Mutations in a minibinder against a Nitrosomonas F5/8 type C domain-containing protein

Target, the F5/8 type C domain-containing protein (possibly a single domain of it): MANNVEIGISWKCKCDLDLYARAVPKAQVLYYAEPLSEHGQYWKDYRDAPDATKGYETISFNVPLDLKTLLIAINFYEGDAPQGVSGEIHLSVDGQVYASAFQIKATKGNQGKDIVGTVNSGRSTTHSILIDPLHIVGLK

Starting binder: DRADKLGDEAYEVLIEGLADVYEPEVDSTDFFLAQLALNRKMYDLRLKYAGKSYEERAAAYRAFSEDSFKELEDSMTPEQKARFDELMRRLRQ

Computed backbone of the complex, before any changes:
């Protein structure tokens, strides 16, 4: 059980990736369209700068949660990435920071077609990937 | 809420400034920690002023923005400041 868990992703392309996280099964998923819940908050900086080749998102959980029940998903929503999208995910667990790489192999966004299915089924697709927080912290 | 939008706009500019200062491609962990610090300040501000008038909340967001920009600028190299000044110029168009 952790008292504070925070998640961050960053990536390098003119692509719209979206971070999704859910503290426990059946809880409200935090994401860009529902950024506030009783469990935490979603934050996104997605700006169109002259060299806008990067993106950043974070979700913070302000209640105790169990990493075994934490769902983390990333969806490639929009953009063109001929080599897929490479990025980093960071996890802060009670102040201890962990990092891992992620890759989405899709070369073009899918407008979010897969994300609901991925969240409900617990299975990744080409465009919507699940990140196992236990793998990031080295407990798996 | 119109007051929260002031905070959201400042947050967006501040995050891009942080990315210029911390260069996440070089040290992504320091950038992540800076993001979290900014998020916590924003969250604490929203809690402190929850239920206050629009004027009080807007003033709080403006003070937060001014303090945060000053702190960010104080940590910049001349090269980082040049990039940040260009960003601010585009945002004010």
């Amino acid at each position: 059980m952790a008292n504070n868990v925070e998640i961050g992703i960053s990536w390098k392309c003119k692509c719209d990736l979206d971070l999704y996280a859910r503290a426990v099964p059946k809880a409200q998923v935090l994401y860009y369209a529902e950024p506030l819940s009783e469990h935490g908050q979603y934050w996104k900086d997605y700006r169109d700068a002259p060299d806008a080749t990067k993106g950043y998102e974070t979700i913070s959980f302000n209640v105790p949660l169990d990493l075994k029940t934490l769902l983390i998903a990333i969806n490639f929503y929009e953009g063109d990435a001929p080599q897929g999208v490479s990025g980093e995910i960071h996890l802060s667990v009670d102040g201890q920071v962990y990092a891992s790489a992620f890759q989405i192999k899709a070369t073009k966004g899918n407008q979010g077609k897969d994300i609901v299915g991925t969240v409900n089924s617990g299975r990744s697709t080409t465009h919507s990937i699940l990140i196992d927080p236990l793998h990031i912290v080295g407990l798996k | 809420d119109r007051a929260d939008k002031l905070g959201d706009e400042a947050y967006e500019v501040l995050i891009e400034g942080l990315a210029d200062v911390y260069e996440p491609e070089v040290d992504s962990t320091d950038f992540f920690l800076a993001q979290l610090a900014l998020n916590r300040k924003m969250y604490d501000l929203r809690l402190k002023y929850a239920g206050k008038s629009y004027e009080e909340r807007a003033a709080a967001y403006r003070a937060f923005s001014e303090d945060s920009f000053k702190e960010l600028e104080d940590s910049m190299t001349p090269e980082q400041k040049a990039r940040f000044d260009e960003l601010m110029r585009r945002l004010r168009q």

Every structure and effect reported here came from computational prediction, not measurement.

1. Asn39→Leu, in the binder's second helix, was predicted to bind worse than the starting design. The asparagine had rested against target Trp43 and hydrogen-bonded to target Thr58. Leucine, similar in size but nonpolar, kept only the tryptophan contact. The binder also shifted, breaking the salt bridge from its Glu25 to target Lys54, which suggests that the amide helped hold it in register. Asn39 was retained.

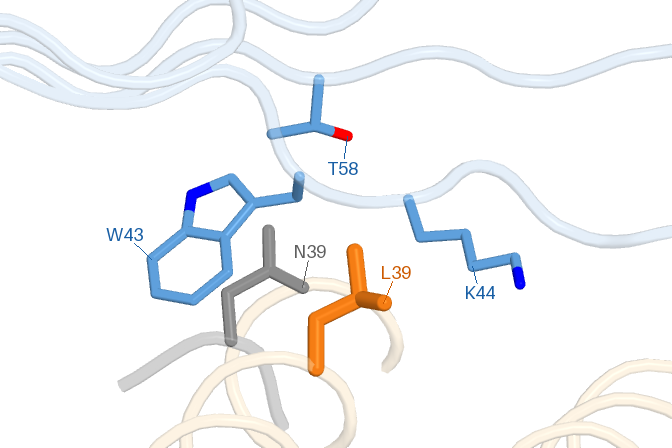
Asn39→Leu near target Trp43, Lys44 and Thr58, with the old side chain gray, the new one orange and target residues blue. These views use one predicted model apiece and draw its polar contacts as dashes; the text counts only contacts that most of the models share.

2. For Tyr11→Arg, in the first helix, the predicted effect was positive. Both side chains lay against target Trp43, but arginine added a hydrogen bond to the backbone of target Lys44. Its length and terminal donors probably let it cover the ring while reaching a carbonyl. Elsewhere, binder Phe32 gained contact with target Leu91, and binder Arg46 bonded to target Gln41. This mutant became the best design so far.

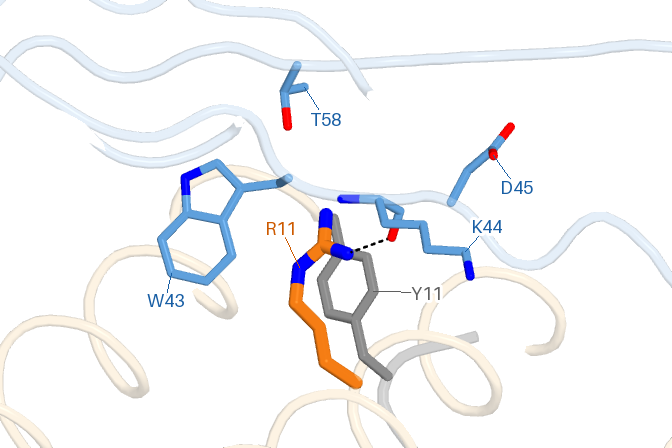
Tyr11→Arg beside target Trp43, Lys44, Asp45 and Thr58.

3. Ala19→Pro in the first helix, Glu25→Ala in the following loop, and Phe31→Ala and Asn39→Lys in the second helix were together computed to be highly unfavorable. Ala19 and Phe31 had touched target Tyr56, Glu25 had paired with target Lys54, and Asn39 had bonded to target Thr58. The mutant could not be placed reliably, so its contacts were unknown. A helix-disrupting proline and the loss of an aromatic ring were both plausible causes. All four mutations were dropped.

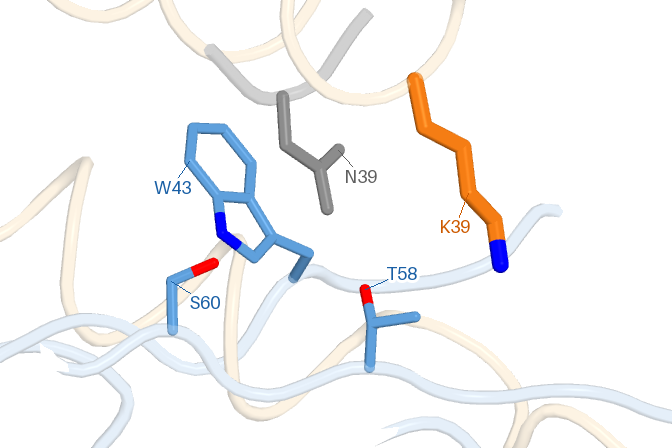
Asn39→Lys near target Trp43, Thr58 and Ser60, with the mutant laid onto the earlier design's pose.

4. The second-helix mutant Phe31→Tyr was predicted to bind worse than the best design so far. The ring stayed against target Tyr56, and its new hydroxyl bonded to target Asp45. Nearby contacts rearranged, however, with binder Phe32 leaving target Leu91 and binder Gln35 leaving target Thr58. The added hydrogen bond apparently did not repay the disturbed packing, and phenylalanine stayed.

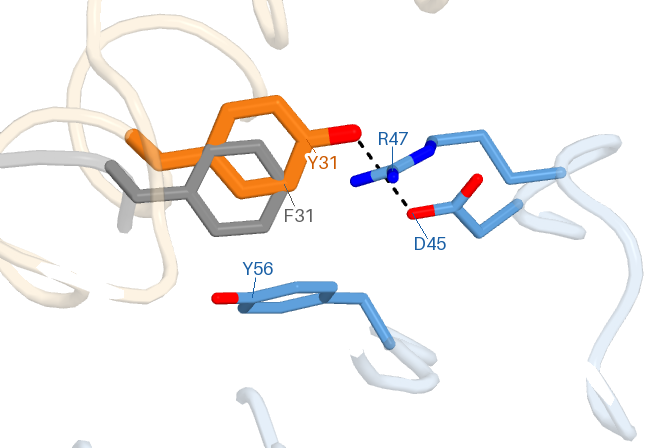
Phe31→Tyr with target Asp45, Arg47 and Tyr56.

5. Combining Glu25→Phe in the loop with Arg40→Met and Tyr43→Asp in the second helix had a strongly negative predicted effect. The salt bridges from Glu25 to target Lys54 and from Arg40 to target Glu6 disappeared. In a shifted pose, Phe25 lay against target Asp45, Lys54 and Gly55, Met40 met target Gly95, and position 43 traded contact with target Asn62 for a hydrogen bond to target Asn4. The lost charge pairs may have helped orient the binder. The set was discarded.

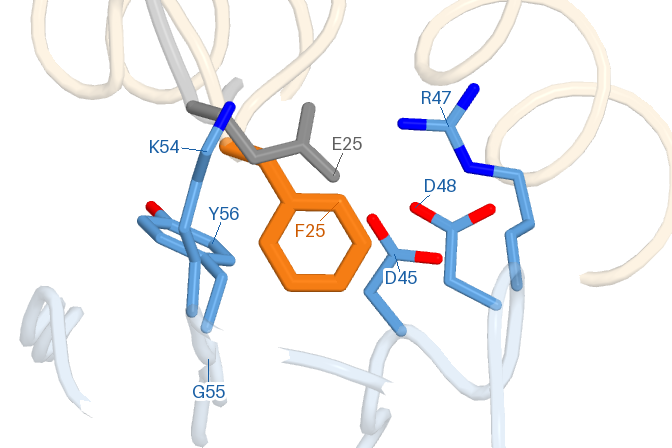
Glu25→Phe near target Asp45, Lys54, Gly55 and Tyr56, with the old binder laid onto the new pose.

6. Glu16→Gln, in the first helix, was predicted to be deleterious. In the best design so far, the glutamate hydrogen-bonded to target Tyr56, whereas glutamine found no lasting partner. The binder moved, gaining bonds from its Tyr22 to target Asp45 and Tyr46 but detaching its Arg11 from target Trp43 and Lys44. Since the two side chains are nearly alike in shape, the carboxylate probably mattered. Glu16 was kept.

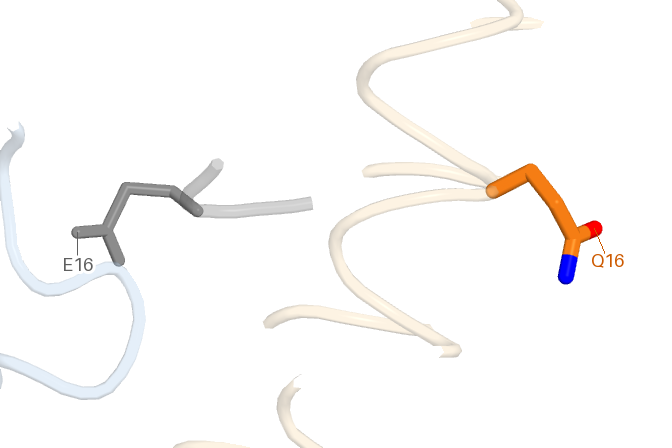
Glu16→Gln, with the old binder laid onto the new pose and no target residue near enough to draw.

7. A mutant carrying Glu12→Ser in the first helix, Glu25→Thr in the loop and Arg90→Val in the fourth helix was predicted to bind better. Glu12 had only grazed target Lys44, while serine bonded to the backbone of target Tyr46 and touched target Arg47. Thr25 gave up the contacts with target Lys12 and Lys54, and position 90 had no steady partner before or after. New salt bridges joined binder Asp20 to target Lys54 and binder Glu16 to target Arg47. The small serine may have let the helix settle against this target loop, although its share was not isolated. All three mutations were carried forward with Arg11.

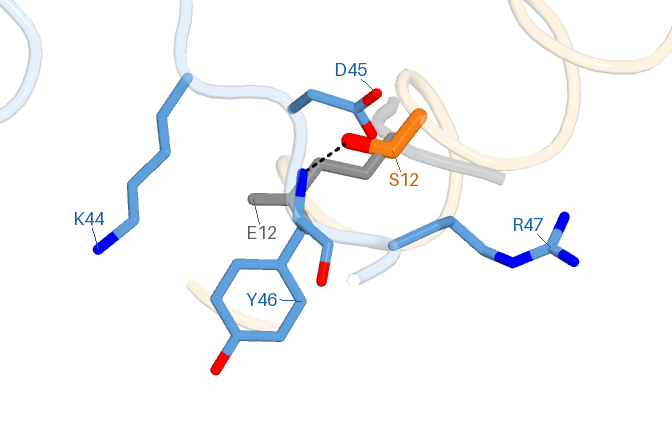
Glu12→Ser alongside target Lys44, Asp45, Tyr46 and Arg47.

8. Arg11→Tyr and Ser12→Asp in the first helix, with Arg57→Lys in the third, were computed to be unfavorable. Tyr11 still touched target Trp43, but the bonds to the target backbone at Lys44 and Tyr46 were gone. Asp12 also brought a negative charge close to target Asp45, where repulsion was likely. Neither residue at position 57 engaged the target. The best design so far was unchanged.

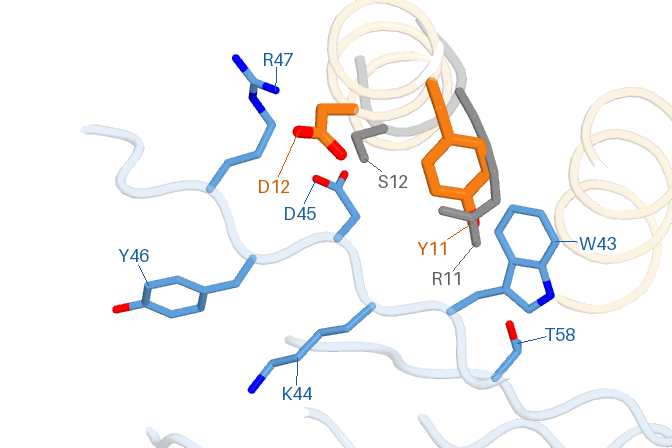
Ser12→Asp and Arg11→Tyr with target Trp43 through Arg47.

9. The predicted effect of Lys5→Glu and Ser12→Glu in the first helix, plus Ser28→Asp in the second, was strongly negative. Position 5 made no stable contact either way. Glu12 lay along target Lys44, Asp45 and Tyr46 without serine's backbone bond, and Asp28 replaced a hydrogen bond to target Glu88 with a meeting of like charges. Binder Glu16 also lost its salt bridge and approached target Asp45. Crowding acids together probably contributed, and none of these mutations was kept.

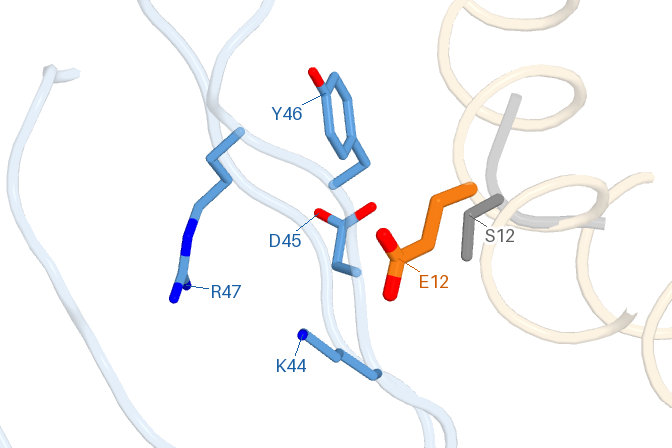
Ser12→Glu next to target Lys44, Asp45, Tyr46 and Arg47.

10. With Arg11→Gly and Glu16→Asp in the first helix and Phe32→Leu and Tyr43→Lys in the second, the design was predicted to bind far worse. Arg11 and Tyr43 had both touched target Trp43, and Glu16 had paired with target Arg47. Phe32 had covered a patch of target strands formed by Ile7, Gly8, His90, Leu91, Ser92 and Val97. No trustworthy pose emerged for the mutant, perhaps because several anchors were weakened at once, and it was set aside.

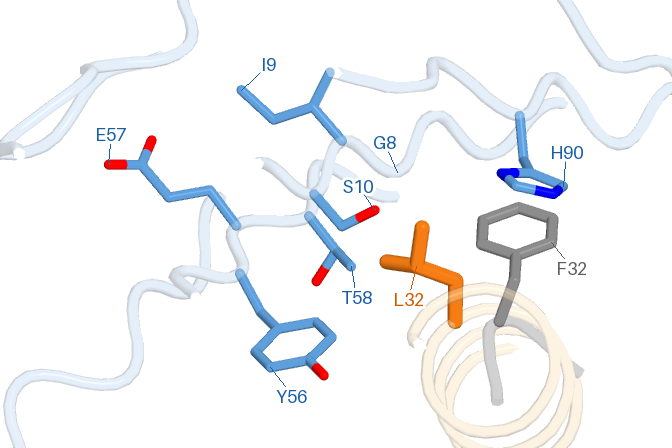
Phe32→Leu among target residues including Gly8, Tyr56, Thr58 and His90.

11. Lys5→Glu, Arg11→Tyr and Ser12→Glu, all in the first helix, were predicted to be highly deleterious. Tyr11 touched target Trp43 and Glu12 touched target Tyr46, but neither reproduced its predecessor's hydrogen bond to the target backbone. Position 5 again had no partner. As in mutant 8, simply lying near this loop seemed a poor substitute for bonding to it. The mutations were not adopted.

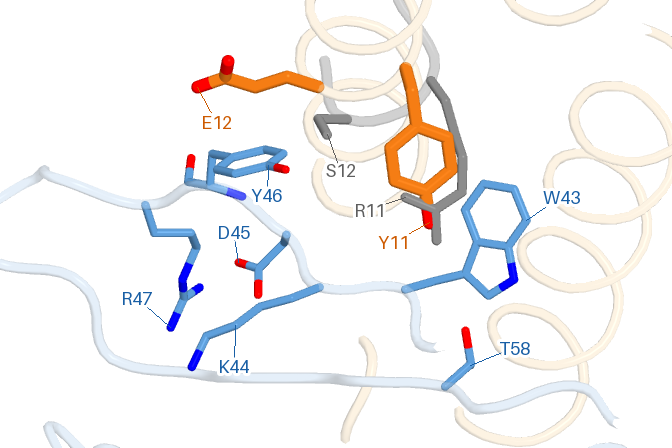
Arg11→Tyr and Ser12→Glu facing target Trp43 through Arg47.

12. Ser65→Met, in the third helix, had a negative predicted effect. Neither side chain held a contact with the target, and no contacts changed elsewhere, so the interface offered no explanation. The best design so far remained mutant 7.

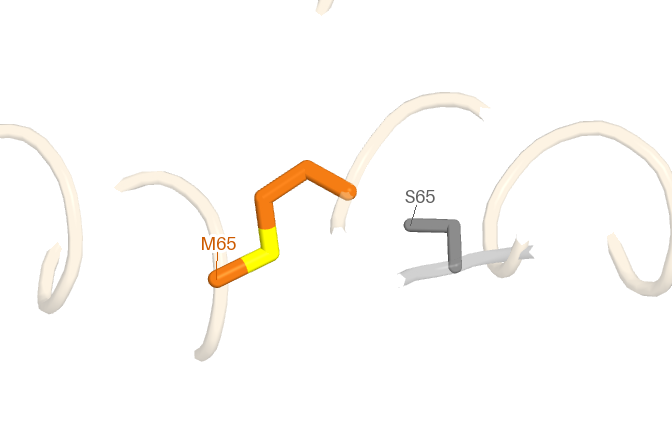
Ser65→Met, with no target residue close enough to be shown.

13. Ser12→Thr and Glu16→Gln in the first helix, together with Leu36→Asn in the second, were computed to be very unfavorable. Thr12 lost the bond to the backbone of target Tyr46 and only brushed target Lys44. Gln16 could not form the salt bridge to target Arg47. Asn36 kept leucine's contact with target Glu6 and added a hydrogen bond, but binder Ile15 and Ala19 came away from target Tyr56. Loosening of the first helix probably outweighed that gain, and the mutant was dropped.

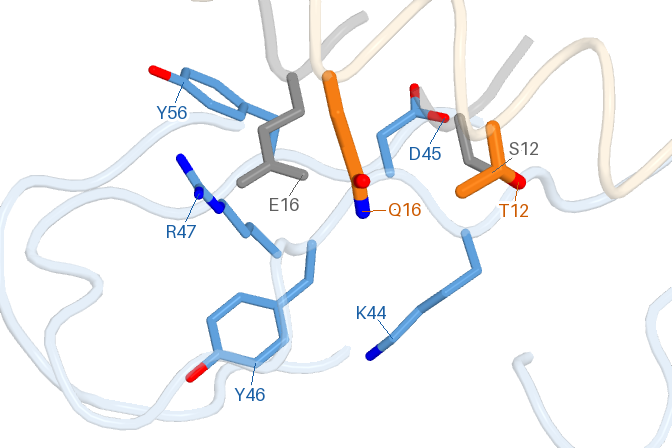
Ser12→Thr and Glu16→Gln near target Lys44 through Arg47 and Tyr56.

14. Lys5→His in the first helix, with Phe31→Leu and Gln35→Gly in the second, gave a mutant predicted to bind much worse. Position 5 remained unengaged, and Leu31 still met target Tyr56. Gly35 lost glutamine's contact with target Thr58 and scarcely reached target Tyr56. Smaller side chains may have covered these strands less well, and glycine tends to destabilize a helix. None was carried forward.

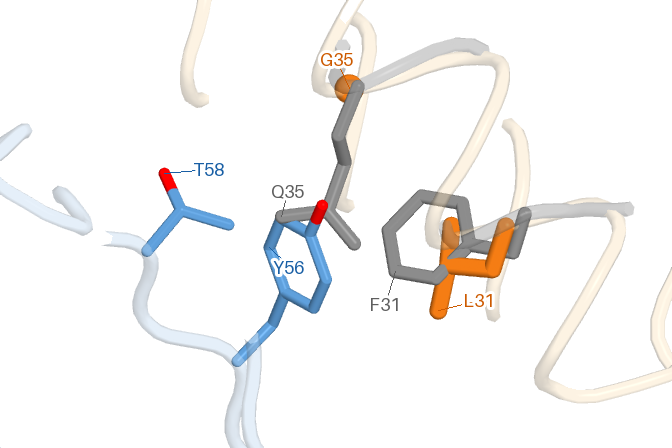
Phe31→Leu and Gln35→Gly with target Tyr56 and Thr58.

15. Asp20→Asn in the first helix, Leu33→Gln and Asp44→Asn in the second, and Ser65→Met in the third were jointly predicted to be beneficial. Asn20 held target Lys54 by a hydrogen bond in place of a salt bridge, and Gln33 settled against target Val97, which leucine had hardly reached. Positions 44 and 65 had no steady target contacts. Binder Ser12 gained a bond to target Asp45, while binder Glu16 stayed against target Arg47 without its salt bridge. Removing two acids may have suited a site bearing several carboxylates, but no single mutation could be credited, and Ser65→Met alone had been computed to be unfavorable. This mutant became the best design so far.

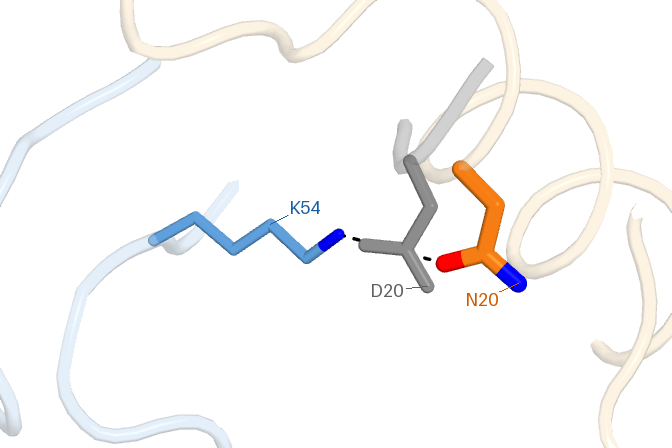
Asp20→Asn beside target Lys54.

16. For Asn20→Leu in the first helix, combined with Phe32→Pro and Gln35→Ala in the second, the predicted effect was severely negative. The mutations removed the amide bonded to target Lys54, the ring covering the patch around target His90, and the side chain resting on target Thr58. The modelled complex was too uncertain to assign new contacts. Proline may also have distorted the second helix. The set was rejected.

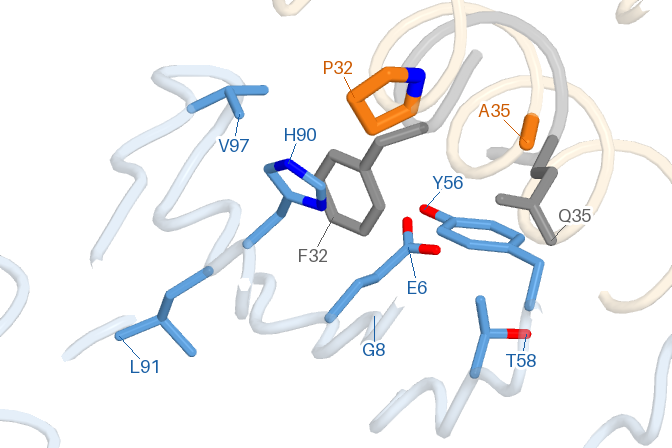
Phe32→Pro and Gln35→Ala near target Gly8, Thr58, His90, Leu91 and Val97.

17. Glu9→Arg and Glu16→Ala in the first helix, Pro24→Asp in the loop and Tyr43→Glu in the second helix were predicted to be strongly deleterious. Position 9 left target Tyr46 for a glancing contact with target Asp48. Ala16 lost target Arg47, Asp24 lost target Lys54, and Glu43 kept target Trp43 but not Asn62. Gains elsewhere, including a bond from binder Ser28 to target His90, apparently could not offset these scattered losses. The mutations were not kept.

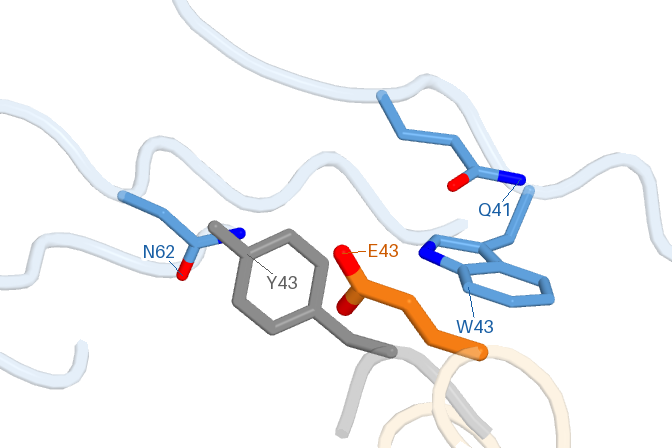
Tyr43→Glu with target Gln41, Trp43 and Asn62.

The best design overall was mutant 15, which had a confidently modelled interface and was predicted to bind far better than the start. It carried Tyr11→Arg, Glu12→Ser, Asp20→Asn, Glu25→Thr, Leu33→Gln, Asp44→Asn, Ser65→Met and Arg90→Val.

Final binder: DRADKLGDEARSVLIEGLANVYEPTVDSTDFFQAQLALNRKMYNLRLKYAGKSYEERAAAYRAFMEDSFKELEDSMTPEQKARFDELMRVLRQ

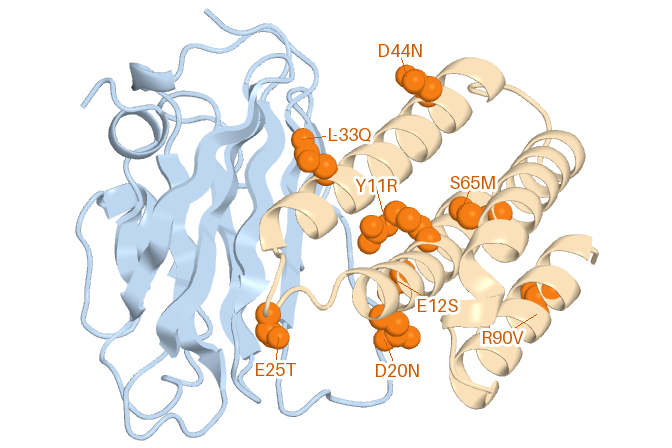
The final complex, with the target pale blue, the binder pale orange and side chains that differ from the start as orange spheres.

Against this target, the predictions favored a first helix that hydrogen-bonds to the backbone of the target loop at Lys44 and Tyr46. That meant a long donor, arginine, at binder position 11, lying across target Trp43, and a small hydroxyl side chain, serine, at 12. Arginine's advantage was seen in isolation, whereas serine's was inferred from combined mutations. Glutamate was preferred at 16, near target Arg47, and a polar residue at 20 engaged target Lys54.

On the target's strands, the favored designs used phenylalanines at binder positions 31 and 32, the first against target Tyr56 and the second over the patch around target Gly8 and His90. Binder amides at 35 and 39 met target Thr58, Ser28 bonded to target Glu88, Arg40 paired with target Glu6, and Tyr43 lay against target Trp43 and Asn62. Of these positions, only 31 and 39 were tested singly.

The predictions argued against acids at binder positions 12 and 28, close to target Asp45 and Glu88, and against proline or glycine in the contacting helices, though this evidence came from combined mutations. They also disfavored exchanging the amide at 39 for leucine, or adding a hydroxyl at 31, where a new hydrogen bond came with disturbed packing nearby.